# Redesigning a nanobody against an ArsR-type protein

The target is a bacterial protein containing an ArsR-type helix-turn-helix domain. The site considered here spans short strands and adjoining loops, with a few helical residues nearby.

Target sequence: MRDLLAITKALGDENRLRALGLLEGRELCLCQIIEVLALAPSTVSRHMAILHQARLVESRKQGRWAYFRLADVDSRAGKASKTDAPPAEAGPALALVLASLKSSTQGKTDQKQLKQVLKLEPEELCRQQSCRSGCA

Starting nanobody: QVQLVESGGGLVQAGGSLRLSCAASGFTVRTLTIYWYRQAPGKEREWVAAISAYGSSTEYADSVKGRFTISRDNAKNTVYLQMNSLKPEDTAVYYCYVELGKAYWGQGTQVTVSA

Predicted structure:
Amino acid sequence: MRDLLAITKALGDENRLRALGLLEGRELCLCQIIEVLALAPSTVSRHMAILHQARLVESRKQGRWAYFRLADVDSRAGKASKTDAPPAEAGPALALVLASLKSSTQGKTDQKQLKQVLKLEPEELCRQQSCRSGCA
Amino acid sequence: QVQLVESGGGLVQAGGSLRLSCAASGFTVRTLTIYWYRQAPGKEREWVAAISAYGSSTEYADSVKGRFTISRDNAKNTVYLQMNSLKPEDTAVYYCYVELGKAYWGQGTQVTVSA
């Protein structure tokens, strides 16, 4: 019940649903997610933290860049004996969100924008965003 | 370093079978959608099959349905394409593909099906 409650709270935001849709079958850097969502970087970072706390996404760092992917709900190895293991409800919840976005206008628009974003090297995009938000 | 290395191609007679492998390094295949594409001489690269991260669902181009099977071995970090009932029109270089911040392609493996 507690895991389900955390998941439903995390899913209660349109932009968090959009972020989950972007991650279907792929890994993205935070900058790529920011570019598609078109929100302030701190706002997107907070959204990704909420999704991570609900164990709907996993993250890694490479250099100074954060990368995200959907939680590995199909792992049979039990390798996450830690509290990071996705809850049993994560798989069905993600499946529901992804199916809904696949048929939605917003989900289709986001996928088209993502295709353009993926043409840039992730590090170059992140640098461009830093310039837009912090350059003179 | 992200790498995809295809293998298992070769020359086979029509009606025969081949199993292609896509060995991945620098990332794990379990949570990603992995695609097979092929490119015949003089044609554009075309999608053949995909295996999704969740539900282990598979999708196929109409031209290969019922003949090709995509599968995944997470312990070996490898995706397979079992190709049965091969036809001369299946002759192509076969590539695996993944999206990890950007597009990554393997080097490809040649499949040649003789009449």
């Amino acid at each position: 019940m507690r895991d389900l409650l955390a998941i439903t709270k995390a899913l209660g935001d349109e932009n968090r649903l959009r972020a989950l849709g972007l991650l279907e079958g792929r890994e993205l850097c935070l900058c790529q997610i920011i570019e598609v969502l078109a929100l302030a970087p701190s706002t997107v970072s907070r959204h990704m933290a909420i999704l991570h706390q609900a164990r709907l996404v996993e993250s890694r760092k490479q250099g100074r860049w954060a990368y995200f992917r959907l939680a590995d709900v199909d792992s049979r190895a039990g390798k996450a004996s830690k509290t990071d293991a996705p809850p049993a409800e994560a798989g069905p919840a993600l499946a529901l969100v992804l199916a809904s976005l696949k048929s939605s206008t917003q989900g289709k628009t986001d996928q088209k924008q993502l295709k353009q974003v993926l043409k840039l090297e992730p590090e170059e995009l992140c640098r461009q965003q830093s310039c837009r938000s912090g350059c003179a | 370093q992200v790498q995809l290395v295809e293998s298992g191609g070769g020359l086979v007679q029509a009606g025969g079978s081949l199993r292609l492998s896509c060995a991945a390094s620098g990332f794990t295949v379990r949570t990603l959608t992995i695609y097979w594409y092929r490119q015949a001489p003089g044609k554009e690269r075309e999608w053949v099959a995909a295996i999704s991260a969740y539900g282990s669902s598979t999708e196929y181009a109409d031209s290969v349905k019922g003949r090709f099977t995509i599968s995944r071995d997470n312990a070996k970090n490898t995706v397979y394409l079992q190709m049965n009932s091969l036809k001369p029109e299946d002759t192509a270089v076969y590539y695996c593909y993944v999206e990890l911040g950007k597009a990554y392609w393997g080097q490809g493996t040649q499949v040649t099906v003789s009449a």

Residues are numbered sequentially along each chain, not by an antibody scheme. All structures and binding effects are predicted from computer models, not measured. Each design is built on, and compared with, the best so far, called the incumbent. The starting nanobody is the first incumbent, and its position on the target cannot be modelled reliably.

## The CDR1 and CDR3 loops

In this binder, glutamine in place of Leu32 in CDR1 is predicted to reduce binding. The side chain becomes polar, but neither version docks convincingly, so no contact explains the loss.

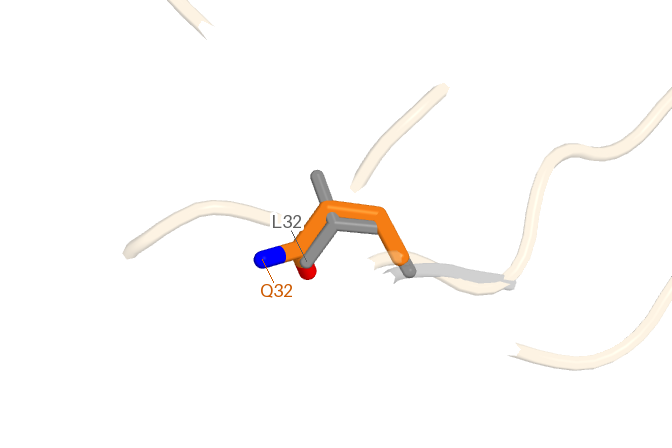
Glutamine in place of Leu32, with the old binder laid onto the new pose and no target residue near enough to draw; close-ups show old side chains in gray, new ones in orange and target residues in blue. In every panel, a dashed line is a polar contact in that particular model; only those that persist from model to model count as bonds in the text.

Swap in serine in place of the neighbouring Thr33 and the nanobody ends up a weaker binder in the model. Serine keeps the hydroxyl and drops the methyl group, and the pose stays uncertain.

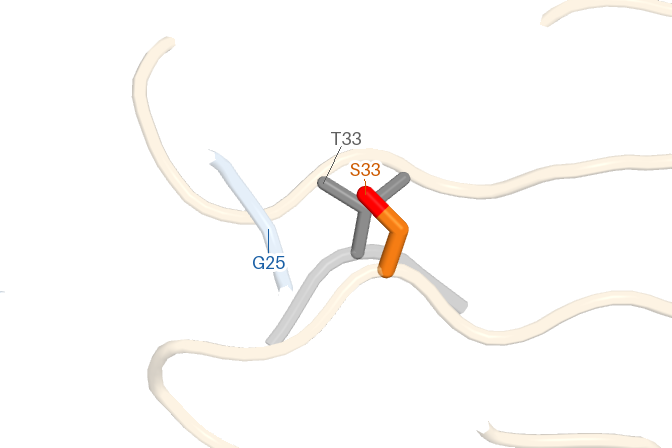
Serine in place of Thr33, with the target's Gly25.

The predicted change in binding for isoleucine in place of Thr33 is a decrease. This larger, nonpolar branch also leaves the placement unresolved.

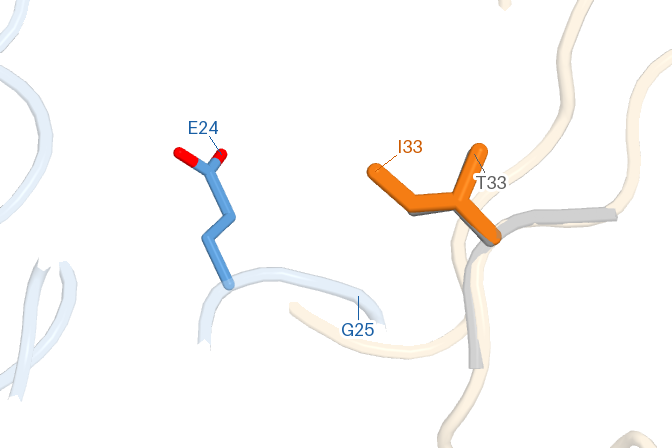
Isoleucine in place of Thr33, with the target's Glu24 and Gly25.

In CDR3, glutamine in place of Glu99 is computed to be roughly affinity-neutral, and the incumbent stays. Without a dependable pose, this says little about the charge removed.

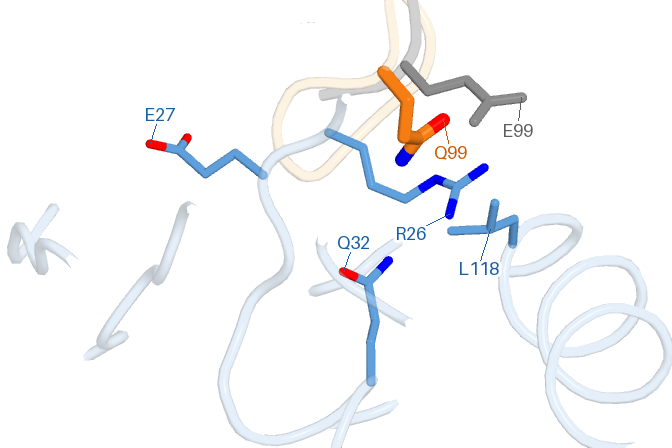
Glutamine in place of Glu99, with the target's Arg26, Glu27, Gln32 and Leu118.

Back in CDR1, valine in place of Thr33 lowers predicted binding. Valine has nearly threonine's shape without its hydroxyl, but there are no trustworthy contacts to compare.

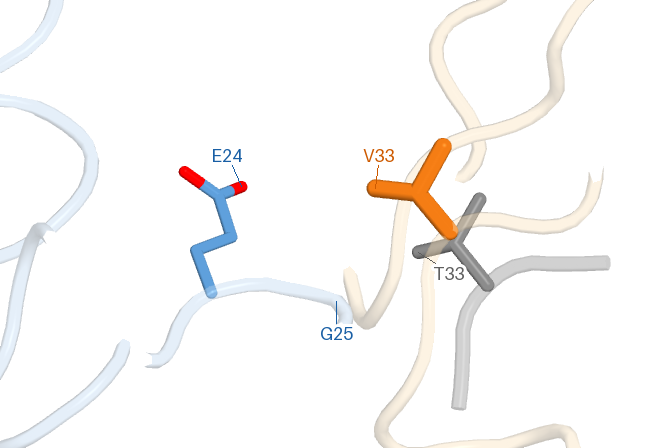
Valine in place of Thr33, with the target's Glu24 and Gly25.

With tryptophan in place of Thr33, the modelled binder is weaker and still has no settled position. Smaller, similar-sized and bulkier residues have now all fallen short of threonine, so size alone is no explanation.

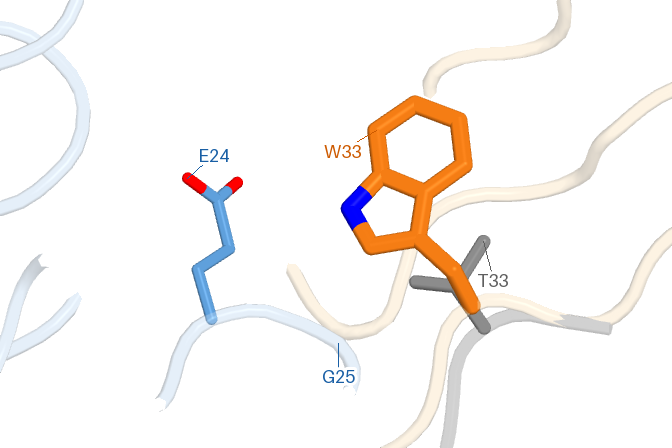
Tryptophan in place of Thr33, with the target's Glu24 and Gly25.

For proline in place of Arg30, also in CDR1, the expected effect is a decrease in binding. Proline removes a charge and constrains the backbone, but the uncertain pose cannot show whether either matters.

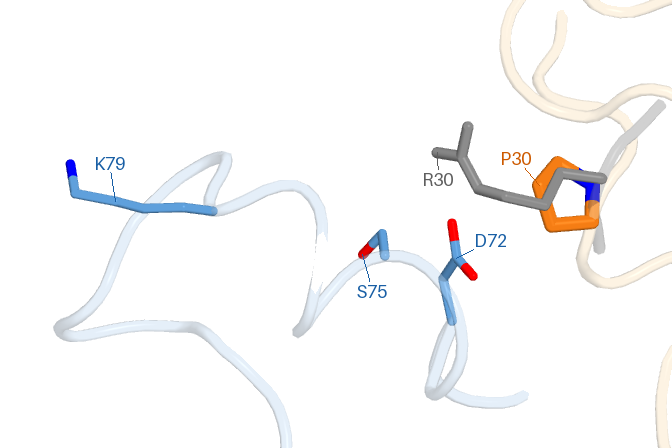
Proline in place of Arg30, with the target's Asp72, Ser75 and Lys79.

Together, lysine in place of Leu32, glutamine in place of Glu99 and serine in place of Gly101 are predicted to be affinity-reducing. Docking remains unreliable, and the loss cannot be assigned to one substitution.

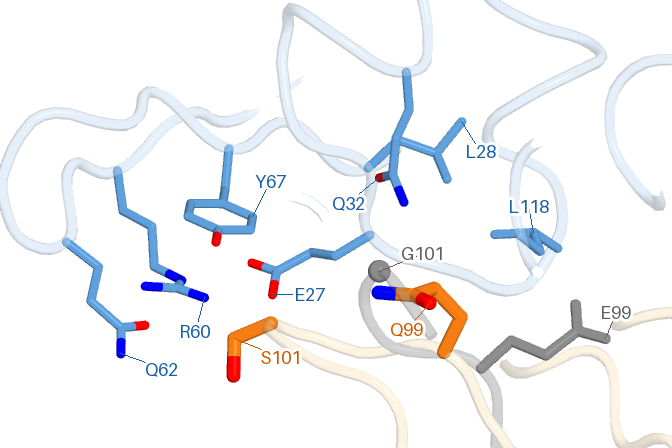
Glutamine in place of Glu99 and serine in place of Gly101, with target residues including Glu27, Leu28, Gln32 and Tyr67.

Leucine in place of Gly101 in CDR3 boosts predicted binding, and this design becomes the incumbent. A credible pose now appears. The backbone of Leu101 hydrogen-bonds to the target's Glu27 backbone and to its Gln32, while the residue nestles against the target's Glu27, Leu28 and Tyr67. A nonpolar side chain where glycine offers none plausibly anchors the loop along this strand.

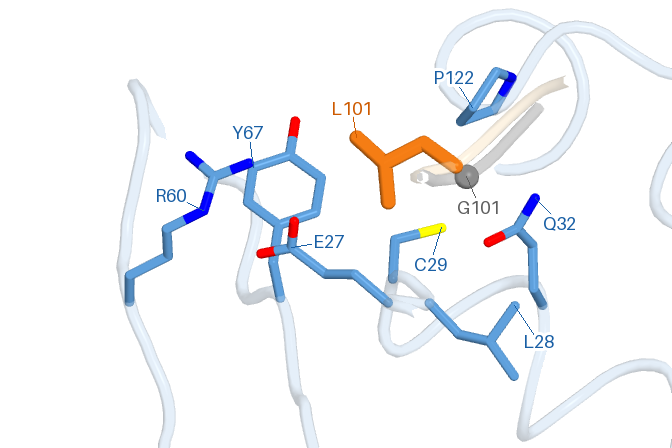
Leucine in place of Gly101, with target residues including Glu27, Leu28, Gln32 and Tyr67.

## Around the target's Arg69 and Glu27

Put leucine in place of Thr31 in CDR1 and the result is a far weaker predicted binder, with no reliable pose. Thr31 hydrogen-bonds to the target's Arg69 and rests against its Asp72. Leucine has no hydroxyl and probably suits these charged neighbours poorly.

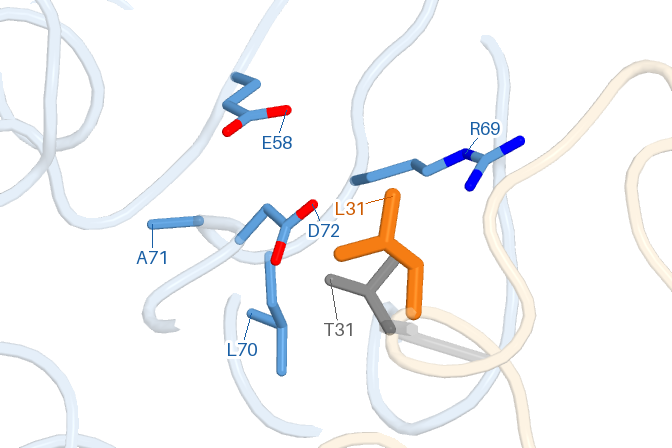
Leucine in place of Thr31, laid onto the earlier pose, with target residues including Arg69 and Asp72.

The computed change for leucine in place of Phe27 in the binder's CDR1 is a large decrease, and the docking becomes uncertain. Phe27 only grazes the target's Arg69, so contacts do not explain this. The ring may instead support the loop's shape.

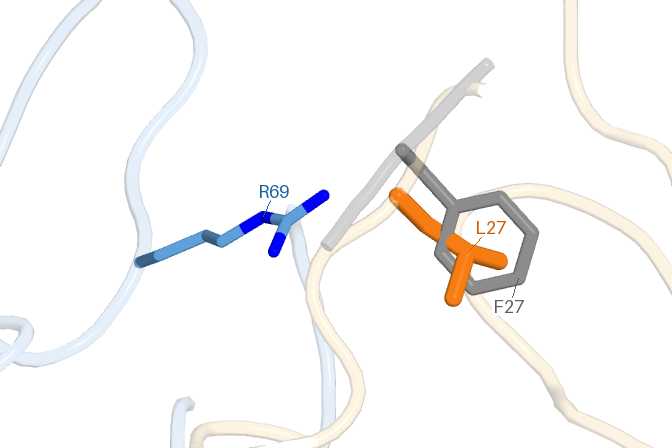
Leucine in place of Phe27, laid onto the earlier pose, with the target's Arg69.

In the modelled complex, tyrosine in place of Leu100 in CDR3 is strongly affinity-enhancing, and it joins Leu101 in the incumbent. Like leucine, tyrosine lies against the target's Glu27, but it adds a hydrogen bond to the target's Arg60. A ring with a polar tip seems well matched to this charged surface.

Other loops adjust too. The binder's Tyr54 gains hydrogen bonds to the target's Arg69 and Leu70 backbone, and Thr31 settles against Arg69. Meanwhile, the binder's Thr28 loses its bonds to Arg69, and Arg30 no longer packs against the target's Asp72.

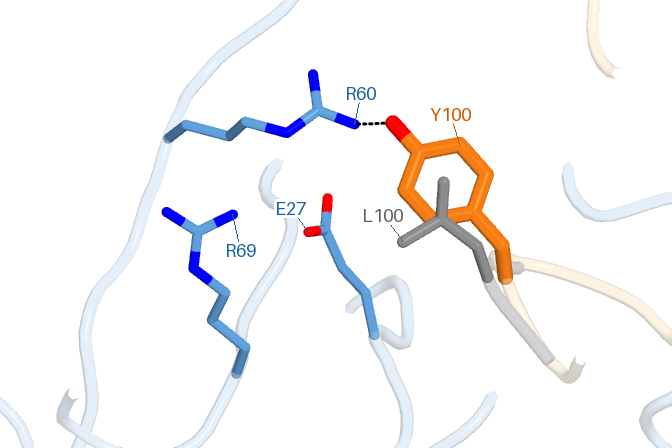
Tyrosine in place of Leu100, with the target's Glu27, Arg60 and Arg69.

## Around the target's Arg26 and Asp72

In this binder, lysine in place of Leu32 is expected to reduce binding sharply, and no dependable pose remains. Leu32 leans on the target's Arg26, where another positive charge may be repelled. The earlier setback with uncharged glutamine suggests that leucine's nonpolar character also matters.

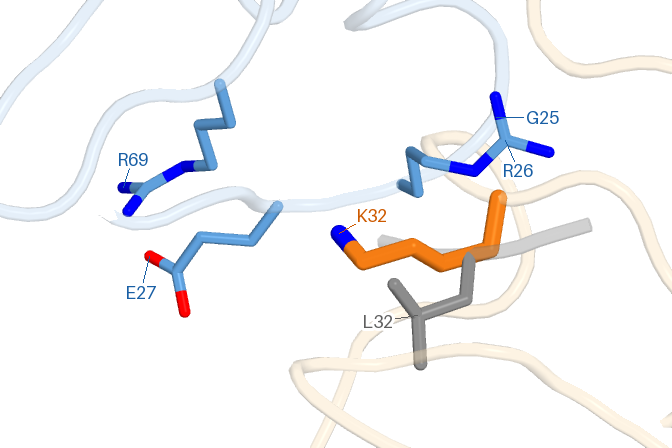
Lysine in place of Leu32, with the target's Gly25, Arg26, Glu27 and Arg69.

Swap in threonine in place of Arg30 and the nanobody ends up much weaker in the prediction. Arg30 forms a salt bridge with the target's Asp72, which threonine can only touch. The binder's Thr28 regains hydrogen bonds to the target's Arg69 and Thr31 shifts from Arg69 to Asp72, while Tyr54 loses its bond to Arg69 and Thr33 its packing against the target's Gly25. Losing the charge pair is a likely cause, consistent with the proline result.

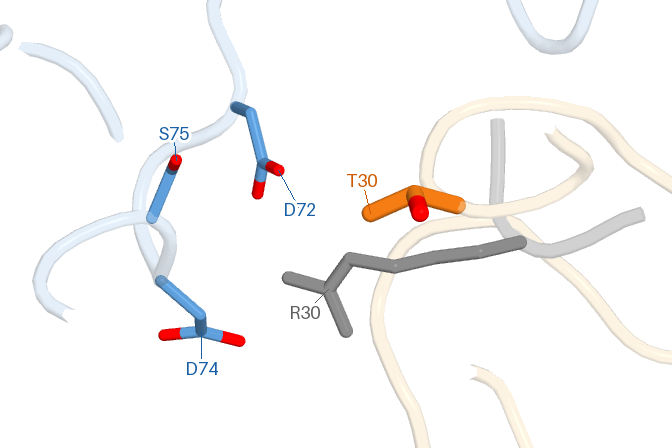
Threonine in place of Arg30, with the target's Asp72, Asp74 and Ser75.

For glycine in place of Leu32, isoleucine in place of Tyr100 and valine in place of Ala103, the predicted change is a steep decrease, with the placement again in doubt. In the incumbent, these positions contact the target's Arg26, its Glu27 and Arg60, and its Leu118 backbone, respectively. Any of the substitutions could contribute.

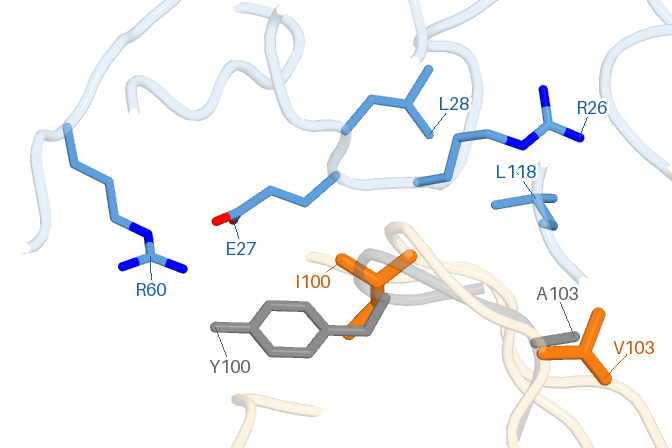
Valine in place of Ala103 and isoleucine in place of Tyr100, laid onto the earlier pose, with target residues including Glu27, Arg60 and Leu118.

Aspartate in place of Glu99 is computed to be strongly affinity-reducing and leaves no convincing pose. Glu99 forms salt bridges with the target's Arg26 and Lys115, packs against its Arg26 and Leu118, and pairs with its Glu27 backbone. Aspartate keeps the charge but is one methylene shorter, so reach probably matters. Full-length glutamine made little difference earlier, though in a binder without a settled pose.

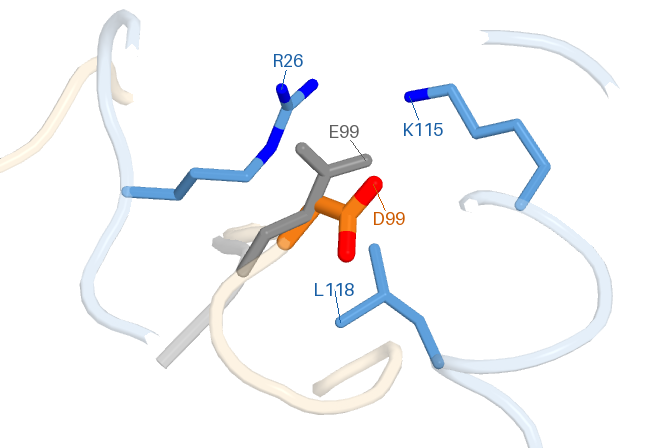
Aspartate in place of Glu99, laid onto the earlier pose, with the target's Arg26, Lys115 and Leu118.

## CDR2 and its CDR1 neighbour

Asparagine in place of Thr33, glycine in place of Ala53 and isoleucine in place of Tyr54 together boost predicted binding, and all are carried forward. Asn33 keeps threonine's packing and backbone hydrogen bond with the target's Gly25. Position 53 brushes the target's Asp74 instead of Gly25. Tyr54 had hydrogen-bonded to the target's Arg69 and Leu70 and lain against its Ala71 and Asp72, whereas Ile54 makes nonpolar contact with Leu70 and Val73.

The binder's Arg30 adds a salt bridge to the target's Glu58. The backbones of Thr28 and Arg30 bond to the target's Arg69, while Thr31 stops packing against it. The hydrophobic fit and added charge pair may both help, but no substitution can be credited alone.

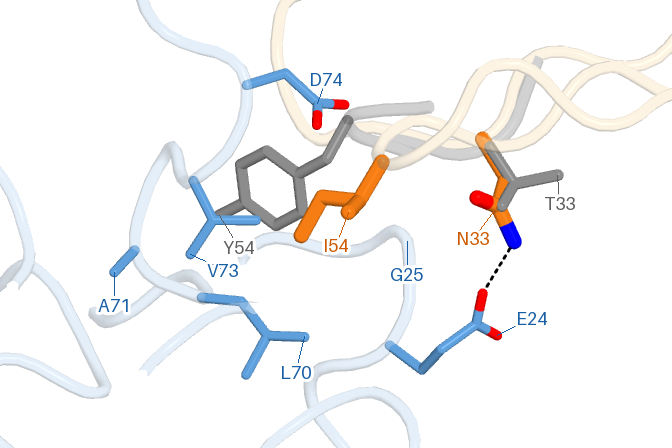
Isoleucine in place of Tyr54 and asparagine in place of Thr33, with the old binder laid onto the new pose and target residues including Gly25, Leu70 and Val73.

## The resulting interface

This last design is the best overall, with a confidently modelled interface and far better predicted binding than the start. It carries Asn33, Gly53, Ile54, Tyr100 and Leu101.

Final nanobody: QVQLVESGGGLVQAGGSLRLSCAASGFTVRTLNIYWYRQAPGKEREWVAAISGIGSSTEYADSVKGRFTISRDNAKNTVYLQMNSLKPEDTAVYYCYVEYLKAYWGQGTQVTVSA

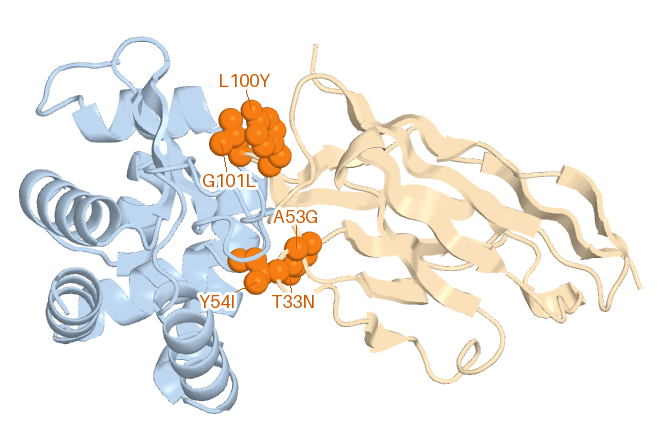
The final complex, with the target in pale blue, the binder in pale orange and side chains that differ from the start as orange spheres.

The predictions favor a CDR3 that pairs with the backbone of the target's Glu27. They favor leucine at 101 against the target's Leu28 and Tyr67, tyrosine at 100 reaching its Arg60, and glutamate at 99 meeting its Arg26. The binder's Lys102 also pairs with the target's Glu121, though its importance is untested.

In CDR1, they favor phenylalanine at 27, arginine at 30 for the target's Glu58 and Asp72, a small hydrogen-bonding residue at 31 for its Arg69, and leucine at 32 beside its Arg26. Nonpolar Ile54 against the target's Leu70 and Val73 is supported only in combination with Asn33 and Gly53.

The predictions argue against shortening Glu99, removing the charge of Arg30, placing leucine at 27 or 31, and making position 32 polar or positive. Serine, valine, isoleucine and tryptophan at 33 are also disfavored, on the weaker evidence of uncertain poses.